# Mutating a minibinder against a roadblock/LC7 protein

The starting design is a 63-residue minibinder that pairs one strand with a strand of its target, a roadblock/LC7 domain-containing protein from unclassified Oceanobacter. All structures and binding effects here are computed, not measured.

Target: MYSETDSRSPKAAQISDTLKQFISQSSSRGSAKAAAVMTREGMMMGAALDKDTNEDIFAAMNASLLMLAQKATDEMSIGDFRQMVVLGSAGIMHLTELGDGVVLAVATGAGSNLGRVMLDTRQISVRLRSCLDSPTSVQYAS

Starting binder: SRSYLLVIVIGKDGSIHVAFYESDEPFTDEEIEELVREAAKDAGYDLDDEHDDAVVIVIEVDN

Backbone model:
């Protein structure tokens, strides 16, 4: 089976590799199980998903959450969305704005801790913003 | 700029408690954790209790 090298953009590969490192470095029980970078409309820009996570469903679910969050903030006239957290008994869904209508979505499992999730996502968000601020094409100038 | 934190606590009985906080500075992670626990406690839930079935939604916004 060949890789998707012919269709892969440098930025999409960079984002996905960053997310894969984030997921793999999550060593504690209940750590991040799925992460994706997407537009507010749900267009996937890069992802690291475990085997039990359907990509299309993950994107659609998070786009719906973002729409609800934006609708709530618009109704109250309180400005631009920064982050959203859904804390359940068996895990956390965390969504954070990366800029320019781009959002990081992270799902964690049972036993996860809100403080740890916020810390981890803040750290990875810095790296992701660096990826997104790079030129759209990586070129040799010479 | 002003920051806002909207905290929605949904109990298993279907009750809904809403807390709304404002700040002249972005909320720190520690402040968010404390405010989330405070809102849950005001709604009758202890988020550190493993038998607690509340769902909490937190939205942070900058203006």
């Amino acid at each position: 089976m060949y890789s998707e090298t012919d269709s892969r953009s440098p930025k999409a590969a960079q984002i996905s590799d960053t997310l894969k490192q984030f997921i793999s470095q999550s060593s504690s029980r209940g750590s991040a199980k799925a992460a994706a970078v997407m537009t507010r409309e749900g267009m996937m820009m890069g992802a690291a998903l475990d085997k039990d996570t359907n990509e299309d469903i993950f994107a659609a679910m998070n786009a719906s959450l973002l729409m609800l969050a934006q609708k709530a903030t618009d109704e109250m006239s309180i400005g631009d969305f920064r982050q959203m957290v859904v804390l359940g008994s068996a895990g956390i869904m965390h969504l954070t704005e990366l800029g320019d209508g781009v959002v990081l979505a992270v799902a964690t499992g049972a036993g996860s801790n809100l403080g740890r999730v916020m810390l981890d996502t803040r750290q990875i968000s810095v790296r992701l913003r660096s990826c997104l601020d790079s030129p759209t094409s990586v070129q040799y100038a010479s | 700029s002003r920051s806002y934190l909207l905290v929605i606590v949904i109990g298993k009985d279907g009750s809904i408690h809403v807390a709304f906080y404002e700040s002249d500075e972005p909320f720190t992670d520690e402040e968010i954790e404390e405010l989330v626990r405070e809102a849950a406690k005001d709604a009758g839930y202890d988020l550190d209790d493993e038998h607690d079935d509340a769902v909490v939604i937190v939205i942070e916004v900058d203006n």

The binder's third strand makes backbone hydrogen bonds along target residues Asp80 to Leu87. Its helix lies against target Leu114, Gly115, Met118 and Arg122, while its first two strands reach target Met76 and Ile78. Every mutation is in the binder, and each mutant is built on and compared with the baseline, the best design so far.

## 1. Leu6His

Leu6, in the first strand, grazes target Met76. Does Leu6His help or harm binding?

It harms predicted binding greatly. No reliable complex emerges, perhaps because polar histidine suits this hydrophobic spot poorly.

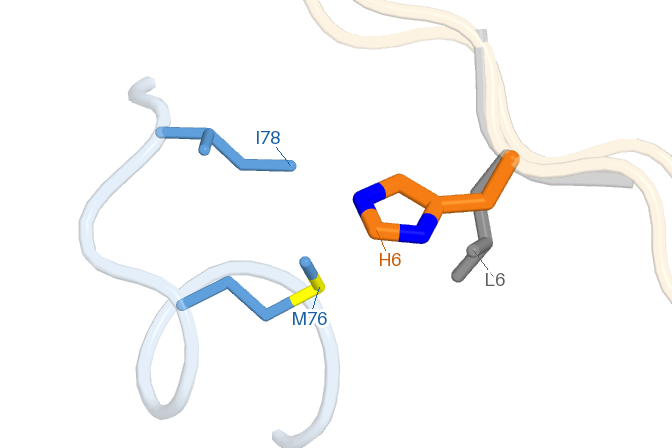
Leu6His overlaid on the baseline pose near target Met76 and Ile78, with the old side chain gray, the new orange and target residues blue. In every panel, a dashed line is a polar contact in that particular model; the description keeps to bonds found in a majority of the models.

## 2. Tyr4Val, Val58Lys, Glu60Tyr, Asn63Glu

Tyr4 and Asn63 touch target Ile78, while Val58 and Glu60 pair with target Val85, Arg82 and Gln83. Would these mutations compromise the hold?

Yes, severely, in the prediction. The binder cannot be placed reliably, and no mutation can be singled out.

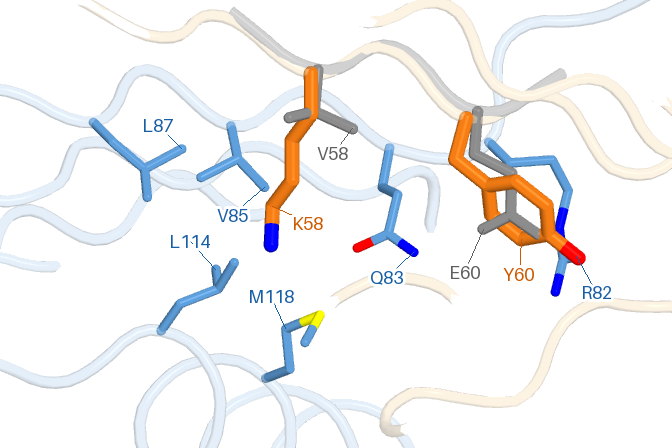
Glu60Tyr and Val58Lys overlaid on the baseline pose near target Arg82, Gln83 and Val85.

## 3. Ile32Leu, Glu33Lys, Ile57Leu, Val58Ser

Helix residues Ile32 and Glu33 meet target Met118, Leu114 and Gly115; strand residues Ile57 and Val58 meet target Val86 and Val85. Would this mutant bind less well?

Yes, it is predicted to bind far less well. Its placement is uncertain; losing two beta-branched residues, which favor strands, may contribute.

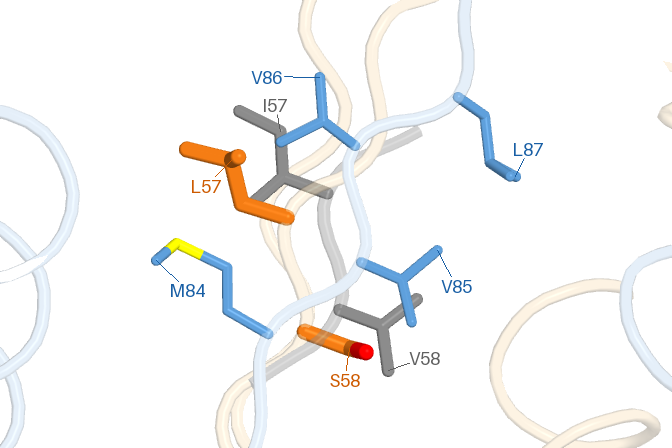
Ile57Leu and Val58Ser beside target Met84 through Leu87.

## 4. Asp29His, Val55Ala, Ile57Gly, Ile59Val

Asp29 forms a salt bridge with target Arg122. Val55 brushes target Val86, which Ile57 contacts, and Ile59 meets target Ala69. True or false: would this mutant outperform the baseline?

False; it is expected to fall far behind. No convincing complex forms, possibly because it gives up both a charge and hydrophobic bulk.

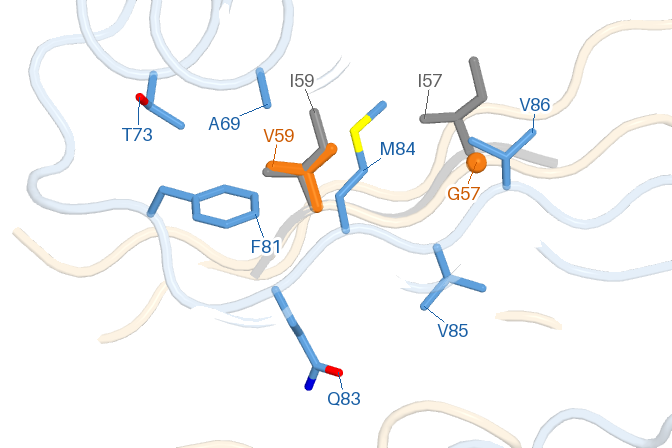
Ile59Val and Ile57Gly overlaid on the baseline pose near target Ala69 and Val86.

## 5. Asp29Gln, Glu60Thr, Val61Tyr, Asn63His

Asp29 pairs with target Arg122, Glu60 bonds to target Gln83, and Val61 and Asn63 meet the target's Ile78 loop. How do these mutations affect affinity?

Predicted affinity drops sharply, leaving no trustworthy pose. Tyrosine might crowd the loop, though its effect is not isolated.

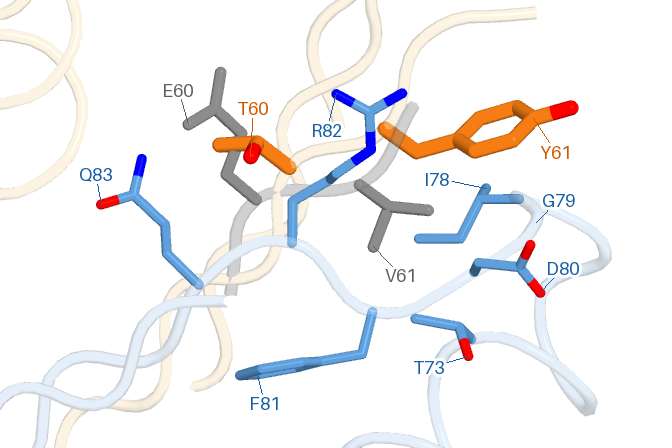
Val61Tyr and Glu60Thr with target Thr73, Ile78, Arg82 and Gln83.

## 6. Glu33Lys, Tyr45Phe, Val55Thr, Glu60Gln

Glu33 hydrogen-bonds to the target's Gly115 backbone, loop residue Tyr45 has no lasting contact, Val55 skims target Val86 and Leu87, and Glu60 engages target Arg82 and Gln83. Do these mutations help or harm?

They harm predicted binding. Lys33 only grazes target Leu114, and Gln60 keeps its hydrogen bonds but stops resting against target Arg82. Binder Asp62 and Asn63 also lose contacts, suggesting a loosened strand end.

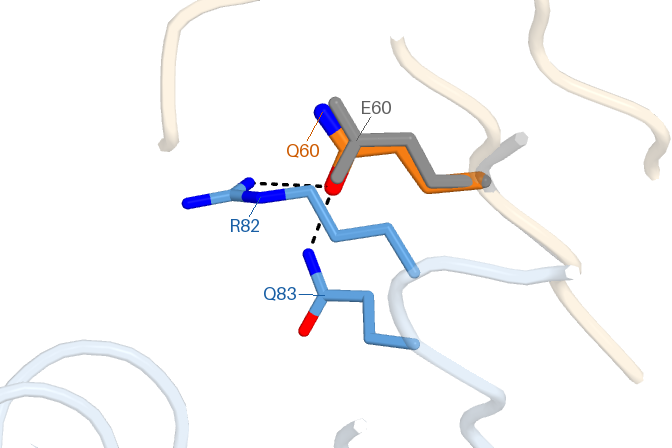
Glu60Gln beside target Arg82 and Gln83.

## 7. Val61Ala

Val61, late in the third strand, touches target Thr73, Ile78, Gly79 and Asp80. Would Val61Ala compromise the hold?

Unlikely; the modelled hold tightens greatly. Ala61 retains only the target Thr73 and Ile78 contacts, so the smaller side chain may relieve crowding and let the strand settle. This mutant becomes the baseline.

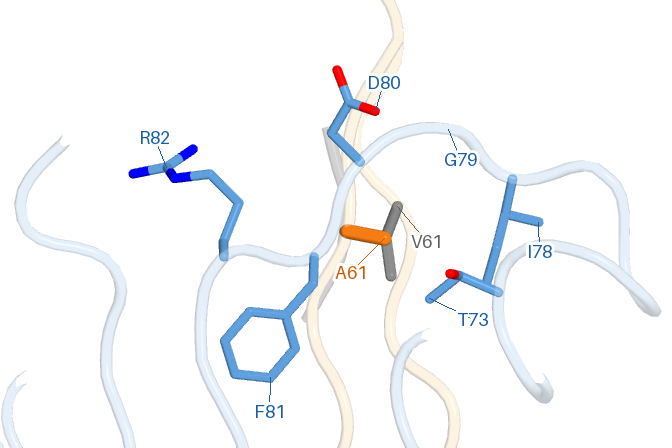
Val61Ala among target Thr73 and Ile78 through Arg82.

## 8. Glu33Val, Leu47Ile, Val55Ile, Asp62Thr

Glu33 now touches target Gly115, loop residue Leu47 lacks a consistent contact, Val55 brushes target Val86 and Leu87, and Asp62 forms a salt bridge with target Arg82. Would this mutant bind less well?

No, it is predicted to bind better. Val33 reaches target Leu114 and Ile47 reaches target Leu87, while Ile55 stays peripheral. Thr62 loses the salt bridge but keeps the backbone bond to target Asp80. Added hydrophobic contact may explain the joint gain, and all four mutations enter the baseline.

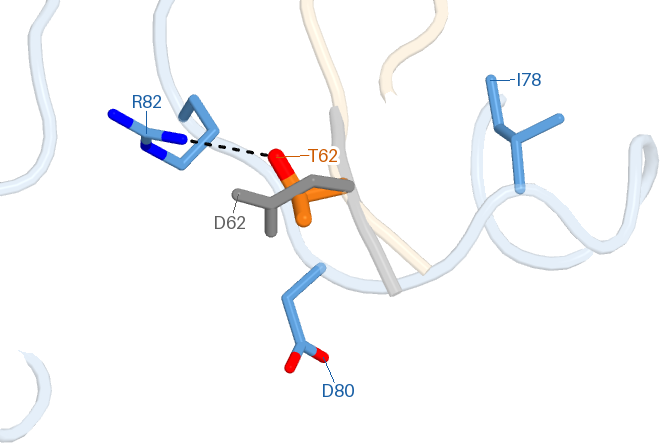
Asp62Thr with target Ile78, Asp80 and Arg82.

## 9. Tyr4Phe, Ile32Ala, Val56Ala, Glu60Asp

The original residues rest against target Ile78, Met118, Leu87 and Arg82, respectively. True or false: would this mutant beat the baseline?

False; it is expected to underperform. Those contacts persist and Asp60 adds a salt bridge to target Arg82, but binder Ala61 leaves target Thr73. The smaller side chains may fit less snugly.

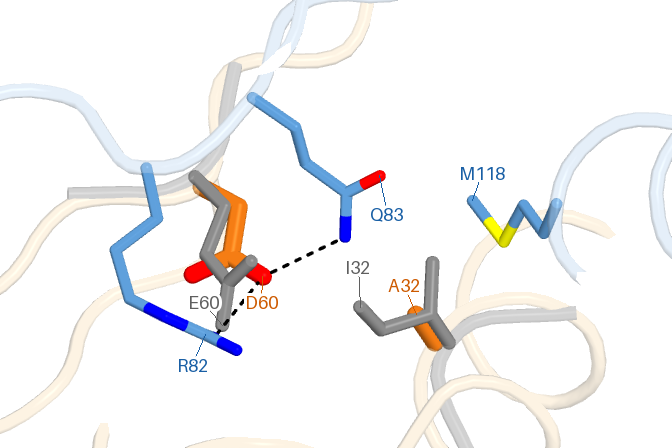
Glu60Asp and Ile32Ala with target Arg82, Gln83 and Met118.

## 10. Asp53Glu, Ala54Ser, Val56Ile, Asn63Ser

Loop residues Asp53 and Ala54 skim target Leu87 through Ser89, Val56 pairs with target Leu87, and Asn63 hydrogen-bonds to the target's Ser77 backbone. What happens to affinity?

Computed affinity shows no discernible change. Ile56 preserves the pairing, which may matter more than the bond Ser63 loses or the faint loop contacts.

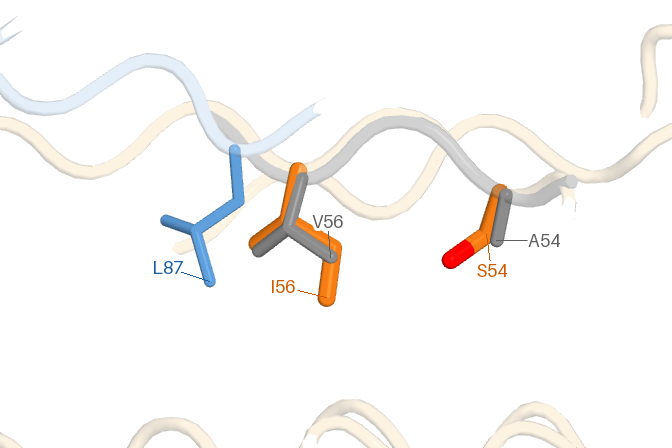
Val56Ile and Ala54Ser beside target Leu87.

## 11. Ala19Glu

Ala19, in the second strand, makes no sustained target contact. Does Ala19Glu help or harm?

Neither, really, by prediction. Glu19 also stays off the interface, probably explaining why its charge is tolerated.

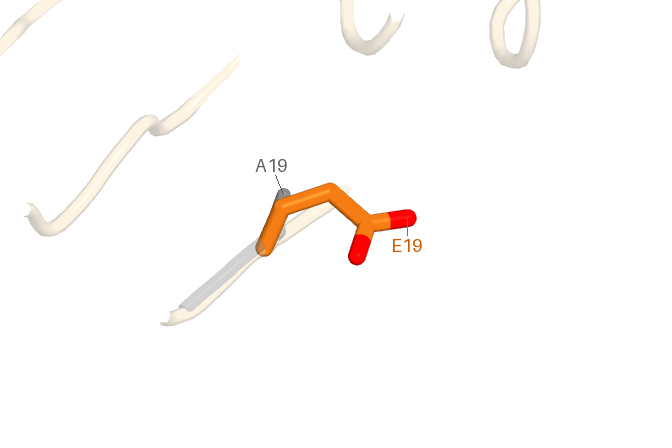
Ala19Glu, with no target residue near enough to draw.

## 12. Phe20Leu

Second-strand Phe20 lies against target Met76 and Ile78. Would Phe20Leu compromise the hold?

Unlikely; the modelled hold stays about the same. Leu20 keeps only the target Ile78 contact, which apparently suffices.

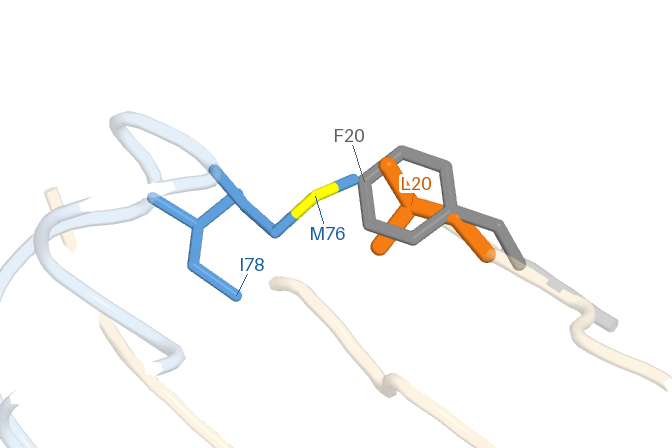
Phe20Leu beside target Met76 and Ile78.

## 13. Tyr4Gln

First-strand Tyr4 leans on target Ile78. Would the Tyr4Gln mutant bind less well?

Yes, weaker binding is predicted. Gln4 still meets target Ile78, but binder Phe20 loses target Met76, and binder Asn63 trades its packing for a hydrogen bond to the target's Gly79 backbone. The aromatic ring may help position these neighbors.

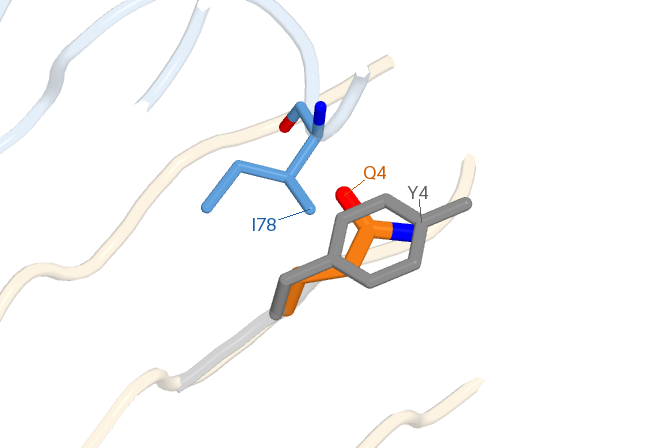
Tyr4Gln beside target Ile78.

## 14. Asn63Ser

Terminal Asn63 bonds to target Ser77 and rests against target Ile78 and Gly79. True or false: would Asn63Ser outperform the baseline?

False; the two are expected to tie. Ser63 merely brushes that loop, suggesting that asparagine's contacts add little.

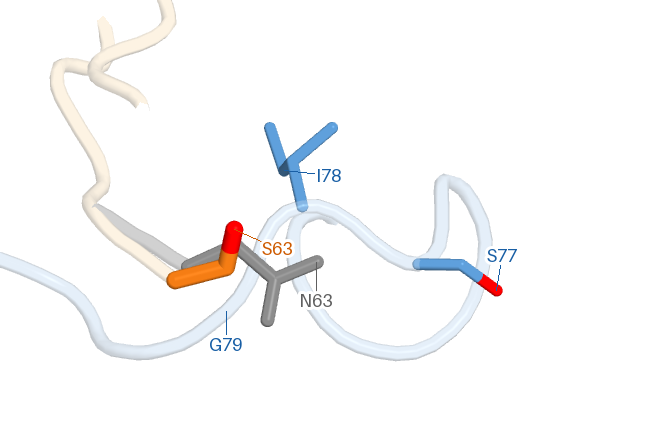
Asn63Ser with target Ser77, Ile78 and Gly79.

## 15. Glu50Pro

Loop residue Glu50 lightly contacts target Ser89, Ala110 and Gly111. How does Glu50Pro affect affinity?

Predicted affinity is essentially unchanged. Pro50 grazes only target Ser89; this peripheral loop seems to accommodate a rigid residue.

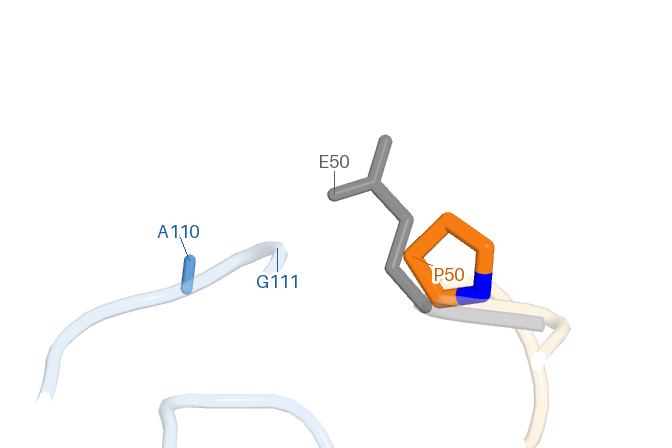
Glu50Pro near target Ala110 and Gly111.

## 16. Ala54Gly

Ala54, just before the third strand, skims target Leu87 and Gly88. Does Ala54Gly help or harm?

Neither, as computed. Gly54 remains marginal, and binder Tyr45 gains contact with target Leu87; the contacts do not explain why this brings no benefit.

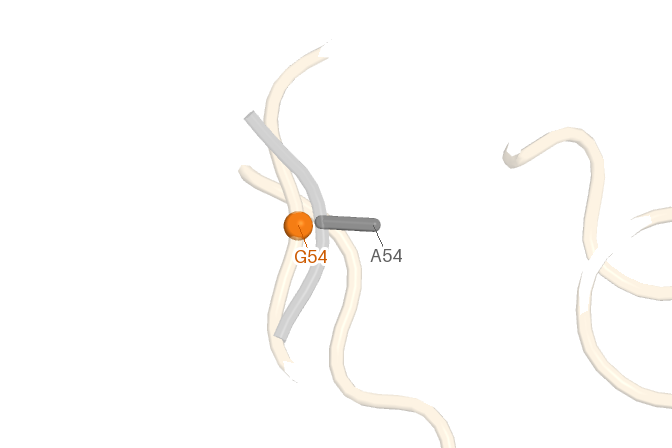
Ala54Gly, with no target residue close enough to show.

## What does this target want from a binder?

The best design is mutant 8, carrying Glu33Val, Leu47Ile, Val55Ile, Val61Ala and Asp62Thr. It is predicted to bind far better than the start, with a confidently modelled interface.

Final binder: SRSYLLVIVIGKDGSIHVAFYESDEPFTDEEIVELVREAAKDAGYDIDDEHDDAIVIVIEATN

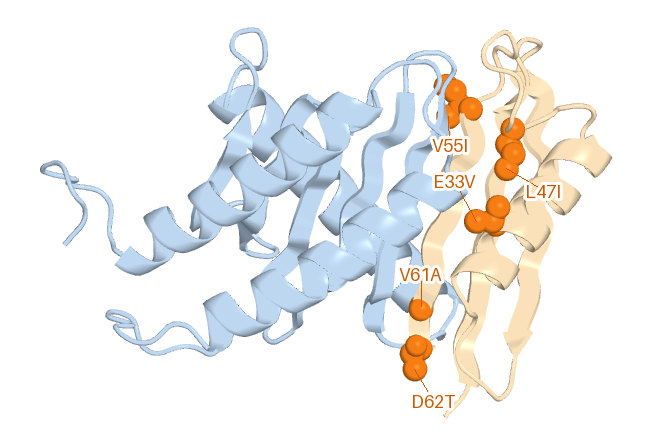
The final complex, with the target pale blue, the binder pale orange and mutated side chains as orange spheres.

The predictions favor a strand whose positions 56, 58, 60 and 62 pair with the target backbone between Asp80 and Leu87. They favor beta-branched hydrophobic residues at binder positions 56 to 59 and glutamate at 60, although these were only changed in groups. The clearest single lesson is small alanine at 61, facing target Thr73 and Ile78. A salt bridge from 62 appears dispensable.

Around that strand, the favored surface is mostly hydrophobic: aromatic Tyr4 and either Phe20 or Leu20 against target Ile78; binder Ile32, Val33 and Val36 against target Met118 and Leu114; and binder Ile47 against target Leu87. Binder Asp29 retains its salt bridge to target Arg122, while binder positions 19, 50, 54 and 63 tolerate the substitutions tried.

The predictions argue against histidine at binder position 6, glutamine at 4, and combinations that put glycine, serine or lysine in the middle of the pairing strand or a bulky ring at 61.